The target is ferrous iron transport protein A from the Terrabacteria group, a small protein involved in bacterial iron uptake. Its site is a face of β-strands and adjoining loops, where hydrophobic side chains lie among polar ones.

Target sequence: MENHTLSETKPGQRYIVKEIKDEARLVNRLSSMGLLCGSTIDVCQNNRKQPVLIFTRDTLIAIGREESKKIMVGGFENE

The starting binder, an antibody Fv: VH: DVQLQESGPGLVKPSQSLSLTCSVTGYSITRGGIWSWIRQFPGNKLEWMGYISYSGGTIFNPSLKSRFSITRDTSKNQFFLKLNSVTTEDTATYYCTRLDFATGALQFWGQGTSVTVSS VL: DIQLTQTTSSLSASLGDRVTISCRASQDVSGNLNWYQQKPDGTVKLLIYYASNLHSGVPSRFTASGSGRDYSLAISNLEQEDIATYFCQQIFSKVWTFGGGTKLEIK

Numbering runs sequentially along each chain. Binder residues are marked VH or VL, and all others belong to the target. The structures and outcomes here are all predictions from a model, and none has been checked by experiment. Each trial edits the baseline, the best design so far.

What happens with VH Phe101→Leu and VH Gly104→Ser in CDR-H3, plus VL Tyr50→Phe in CDR-L2? The design scores below the baseline. Originally, VH Phe101 rests on target Asp42, Cys44 and Phe55, VH Gly104 grazes Cys44 and Gln45, and VL Tyr50 hydrogen-bonds to the Pro51 backbone. The edits remove a ring, enlarge a glycine and drop a hydroxyl, but the variant cannot be placed reliably on the target, and no single edit can be blamed.

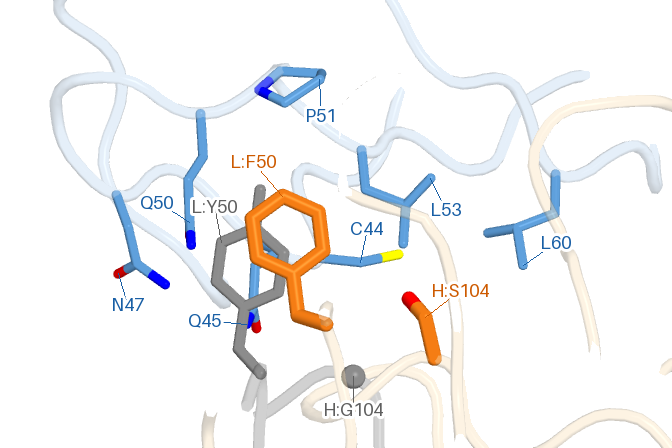
VL Tyr50→Phe and VH Gly104→Ser near target Cys44, Gln45 and Pro51, with old side chains gray, new ones orange and target residues blue. Dashes in these pictures mark polar contacts in a single prediction; only those that persist from model to model count as bonds in the text.

How does VL Ser30→Leu in CDR-L1 fare? Predicted affinity is lower. The serine lies against target Pro51. Leucine might seem a natural partner for a proline ring, but the modelled complex is too uncertain to show what it does.

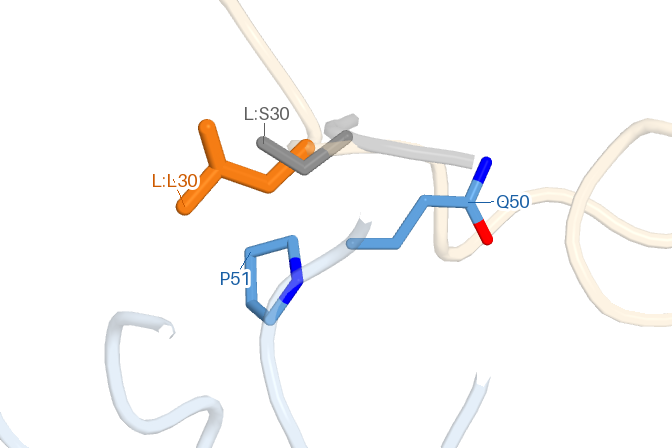
VL Ser30→Leu beside target Gln50 and Pro51.

What does VH Ala102→Ser do in CDR-H3? It scores below the baseline. The alanine brushes target Pro11, Gly12 and Cys44. An added hydroxyl could be costly without a hydrogen-bond partner, though there is no dependable structure to confirm this.

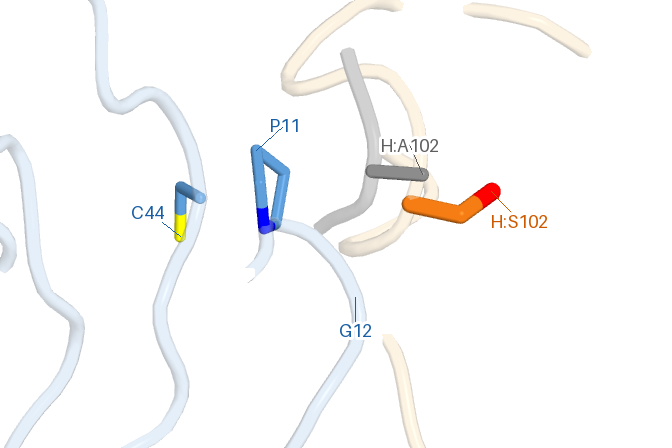
VH Ala102→Ser with target Pro11, Gly12 and Cys44.

And VH Ile34→Val in CDR-H1? Predicted affinity falls. The isoleucine packs against target Phe55 and Leu60. Valine, one carbon smaller, may cover this hydrophobic patch less well, but its own contacts are uncertain.

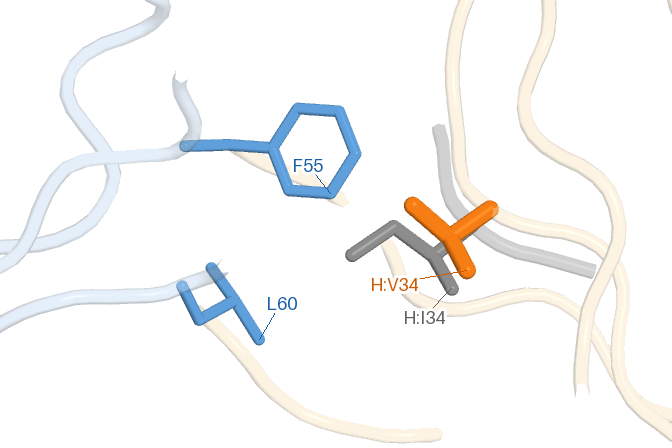
VH Ile34→Val beside target Phe55 and Leu60.

What if VL Ser30→Leu is paired with VL Asn32→Ile in CDR-L1? The pair scores above the baseline and is carried forward. VL Leu30 sits on target Pro51, as the serine did. VL Ile32 packs against Leu53, which the asparagine only skimmed, while VL Ile91 loses its contact there. Since the leucine alone scores lower, the isoleucine makes the difference in this pairing, probably by offering a nonpolar partner to a nonpolar residue.

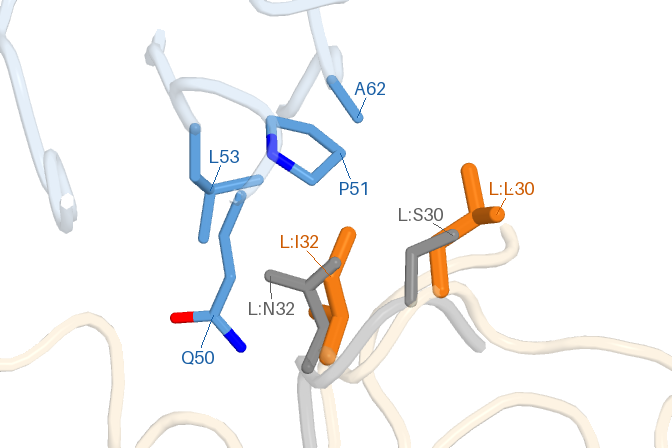
VL Ser30→Leu and VL Asn32→Ile with target Pro51, Leu53 and Ala62.

What comes of VH Gly32→Ser in CDR-H1? Predicted affinity is higher, and the edit joins the baseline. Both residues make only glancing contact with target Arg14, but VH Tyr54 gains packing against Asp42. Serine is less flexible than glycine, so it may help indirectly by steadying the loop.

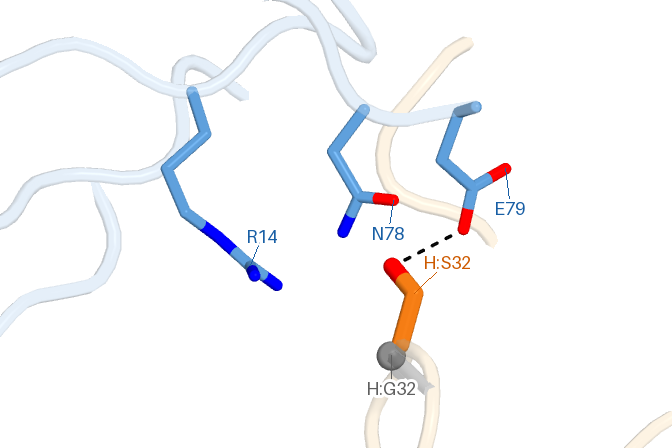
VH Gly32→Ser near target Arg14, Asn78 and Glu79.

How do VH Tyr51→Asn and VH Ile59→Arg in CDR-H2 combine with VL Leu30→Val? Together they score below the baseline. VH Tyr51 hydrogen-bonds to the backbone of target Asp58, whereas the shorter asparagine holds no lasting contact. VH Arg59 takes up that backbone bond and adds one to Thr59, and VL Val30 stays on Pro51. The new bonds may not repay the loss of the tyrosine, but the three effects cannot be separated.

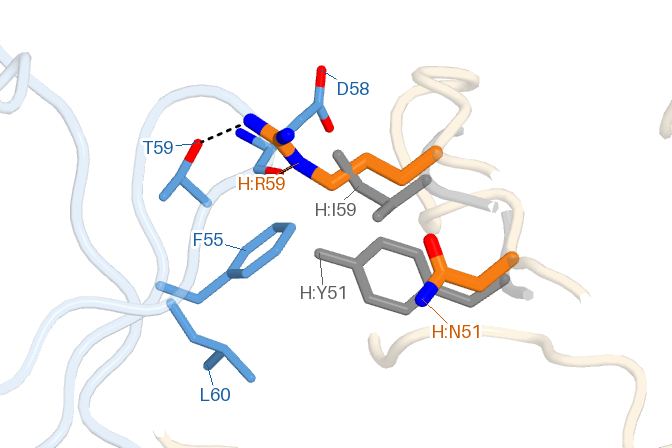
VH Ile59→Arg and VH Tyr51→Asn with target Asp58, Thr59 and Leu60.

What follows from VH Ser32→Lys, VH Phe101→Trp and VL Tyr50→Phe? Predicted affinity is far higher, and all three enter the baseline. The binder shifts on the target. Where VH Phe101 covered Asp42, Cys44 and Phe55, the tryptophan lies on Cys44 and Leu60, and its backbone hydrogen-bonds to Gln45. VL Phe50 keeps Gln50 and Pro51 as neighbours without the tyrosine's hydrogen bond, and VH Lys32 has no settled partner.

Elsewhere, VH Tyr51 now bonds to the Leu60 backbone, VH Leu99 packs against Leu60, and VL Leu30 reaches Glu67. VH Arg31 and VH Tyr54 let go of Arg14, and the latter loses its bond to Asp42. The larger ring plausibly helps seat the binder around Leu60, though the gain belongs to the three edits together.

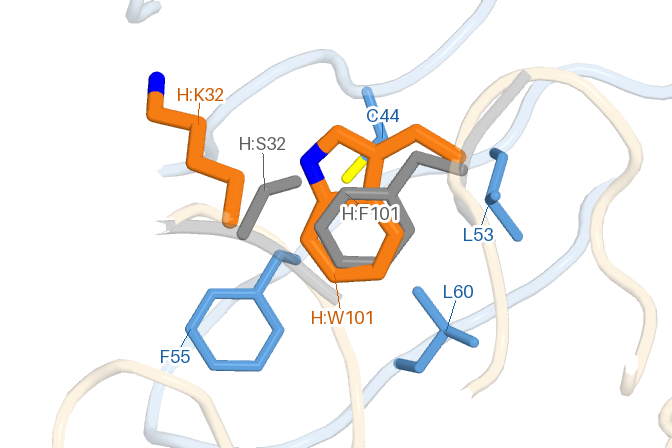
VH Phe101→Trp and VH Ser32→Lys with target Cys44, Phe55 and Leu60, the old binder overlaid on the new pose.

What about VL Tyr49→Val, in the framework next to CDR-L2? It scores above the baseline and is kept. The tyrosine just grazes target Gln50, and the valine makes no persistent contact, so the contacts do not explain the gain.

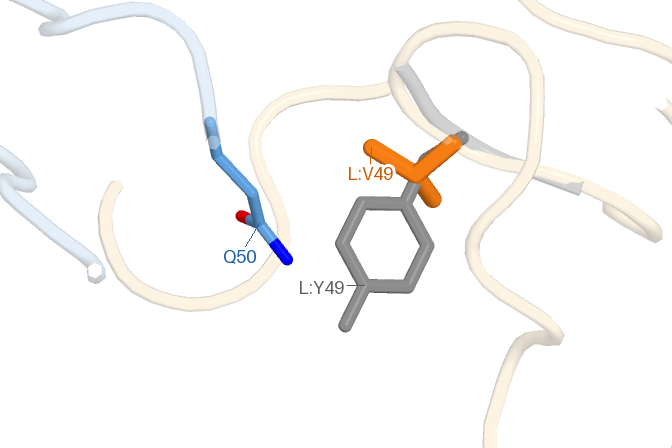
VL Tyr49→Val near target Gln50.

How does VL Gln27→Ile in CDR-L1 compare? It scores level with the baseline and is not adopted. Neither side chain engages the target steadily, which may be why swapping polar for nonpolar matters little.

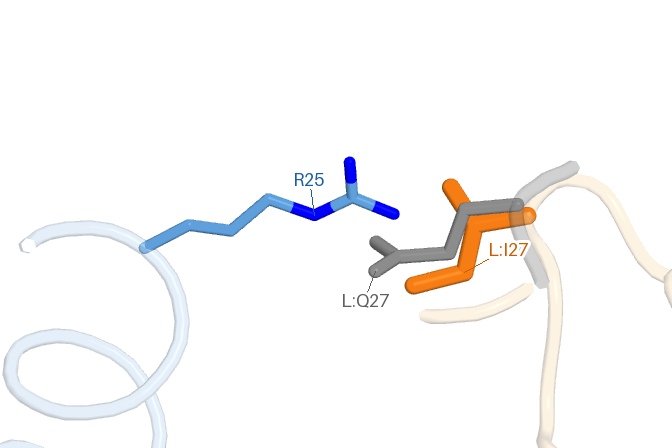
VL Gln27→Ile with target Arg25.

What results from VH Trp101→Phe and VL Phe50→Tyr, with VL Val95→Pro in CDR-L3? Predicted affinity is far lower. In the current baseline, VH Trp101 spans target Cys44, Phe55 and Leu60 and bonds through its backbone to Gln45; phenylalanine retains only Cys44 and Leu60. VL Tyr50 adds contact with Lys49. VL position 95 stays off the target, yet nearby VL Ile91 loses Ala62 and VL Phe92 loses its backbone bond to Arg29. Both the smaller ring and a loop reshaped by proline could contribute.

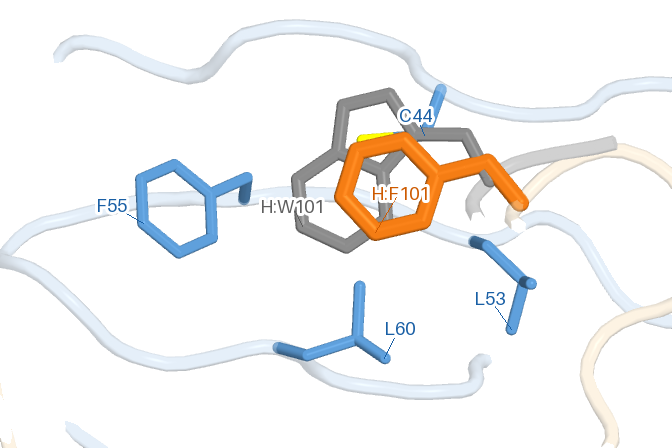
VH Trp101→Phe with target Cys44, Phe55 and Leu60.

Where do VL Phe50→Glu and, in CDR-L3, VL Lys94→Leu leave the design? It scores far below the baseline. VL Glu50 hydrogen-bonds to target Asn47 and still meets Gln50, but gives up Pro51. VL Lys94 lies along Met33 and Thr59, whereas leucine only brushes Thr59 and Leu60. VH Trp101 also loses Leu60. New hydrogen bonds appear from VH, but they apparently cannot make up for the lost packing.

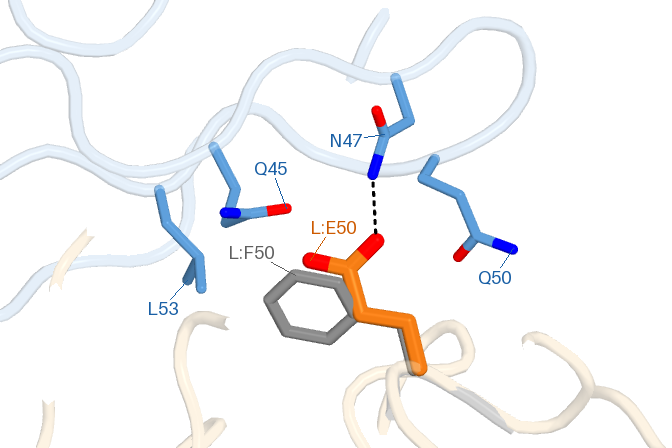
VL Phe50→Glu near target Asn47 and Gln50, the old binder overlaid on the new pose.

What does VL Lys94→Arg do? Predicted affinity is about the same, and the lysine stays. Arginine touches target Ser32, Met33 and Thr59 only lightly, and VH Ile34 loses its packing against Phe55. The lysine's close fit therefore seems dispensable, at least when another long, positive side chain replaces it.

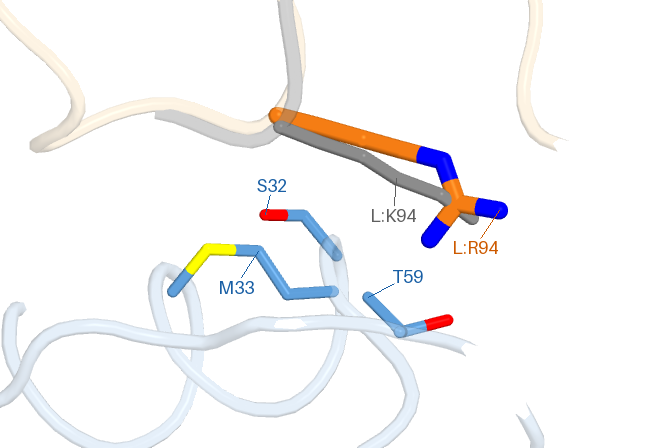
VL Lys94→Arg with target Ser32, Met33 and Thr59.

And VH Ser55→Met in CDR-H2? The design roughly ties with the baseline, which is retained. The serine's hydrogen bond to target Asp58 gives way to methionine packing against Phe55, while the backbone of VH Gly57 picks up a bond to Asp58. Gain and loss may simply cancel.

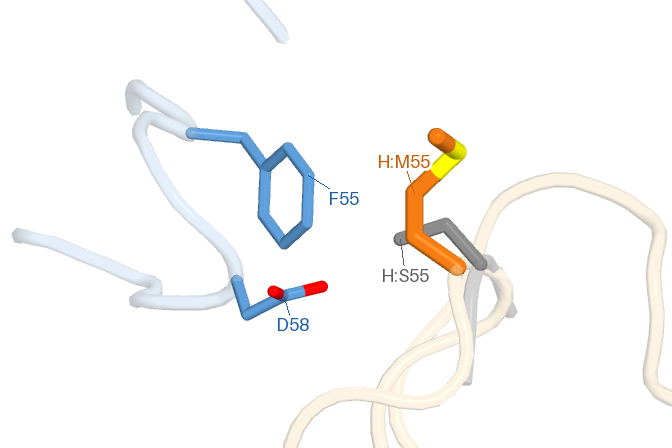
VH Ser55→Met beside target Phe55 and Asp58.

How does VL Ser93→Trp in CDR-L3 turn out? It scores below the baseline. The serine scarcely reaches target Met33, while the tryptophan lies against Arg29. That added contact does not explain the drop, though the bulky ring may be awkward for the loop to accommodate.

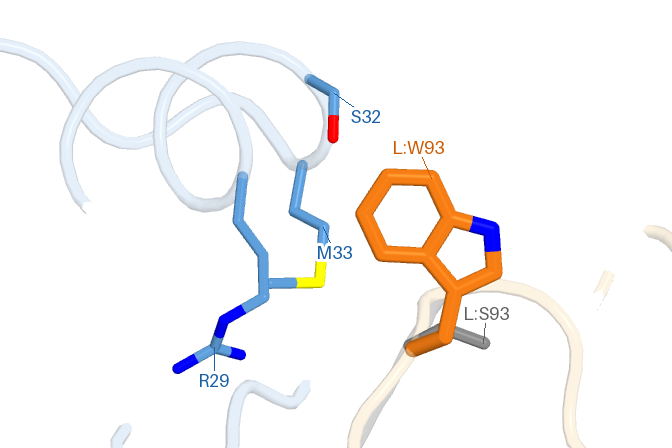
VL Ser93→Trp with target Arg29, Ser32 and Met33.

What is the effect of VH Thr103→Asp in CDR-H3, with VL Phe92→Val and VL Lys94→Arg in CDR-L3? Predicted affinity is much lower. VL Val92 keeps the backbone bond to target Arg29 but loses the ring's packing against it, and VL Trp96 comes off Leu60. VH Asp103, like the threonine, only skims Gln45. VL Arg94 again sits loosely and is neutral on its own, so suspicion falls on the missing ring, the new negative charge, or the combination.

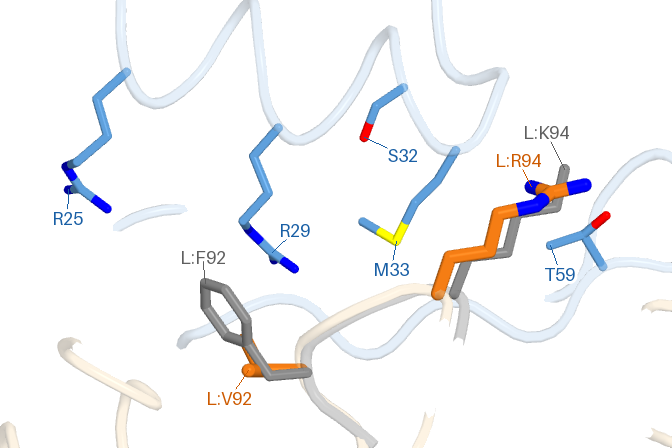
VL Phe92→Val and VL Lys94→Arg with target Arg29, Met33 and Thr59.

The best design overall carries VH Gly32→Lys, VH Phe101→Trp, VL Ser30→Leu, VL Asn32→Ile, VL Tyr49→Val and VL Tyr50→Phe. It scores far above the start, and its interface is predicted with confidence.

Its sequence: VH: DVQLQESGPGLVKPSQSLSLTCSVTGYSITRKGIWSWIRQFPGNKLEWMGYISYSGGTIFNPSLKSRFSITRDTSKNQFFLKLNSVTTEDTATYYCTRLDWATGALQFWGQGTSVTVSS VL: DIQLTQTTSSLSASLGDRVTISCRASQDVLGILNWYQQKPDGTVKLLIVFASNLHSGVPSRFTASGSGRDYSLAISNLEQEDIATYFCQQIFSKVWTFGGGTKLEIK

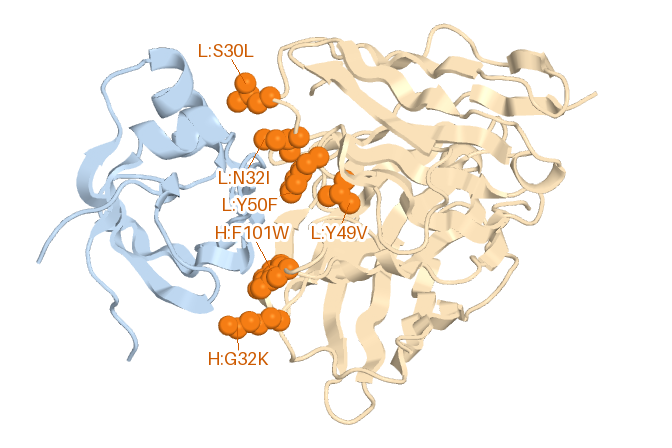
The whole final complex, with the target pale blue, the binder pale orange and side chains that differ from the start as orange spheres.

The predictions favor a binder that covers target Cys44, Phe55 and Leu60 with large hydrophobic side chains: tryptophan at VH 101, supported by VH Ile34, VH Leu99 and VL Trp96. Beside this core, they favor nonpolar VL Ile32 over Pro51 and Ala62, accompanied by VL Leu30, and aromatic rings at VL 50 against Gln50 and Pro51 and at VL 92 against Arg29. The case for the rings at VH 101, VL 50 and VL 92 rests on combined edits.

Hydrogen bonds border the core, from VH Tyr51 to the Leu60 backbone, from VH Ser53 and VH Ser55 to Asp58, and from the CDR-H3 backbone to Gln45. Lysine or arginine serves at VL 94, and valine is preferred to tyrosine at VL 49. The predictions argue against shrinking the core side chains, placing tryptophan at VL 93, or giving up aromatic packing for extra hydrogen bonds.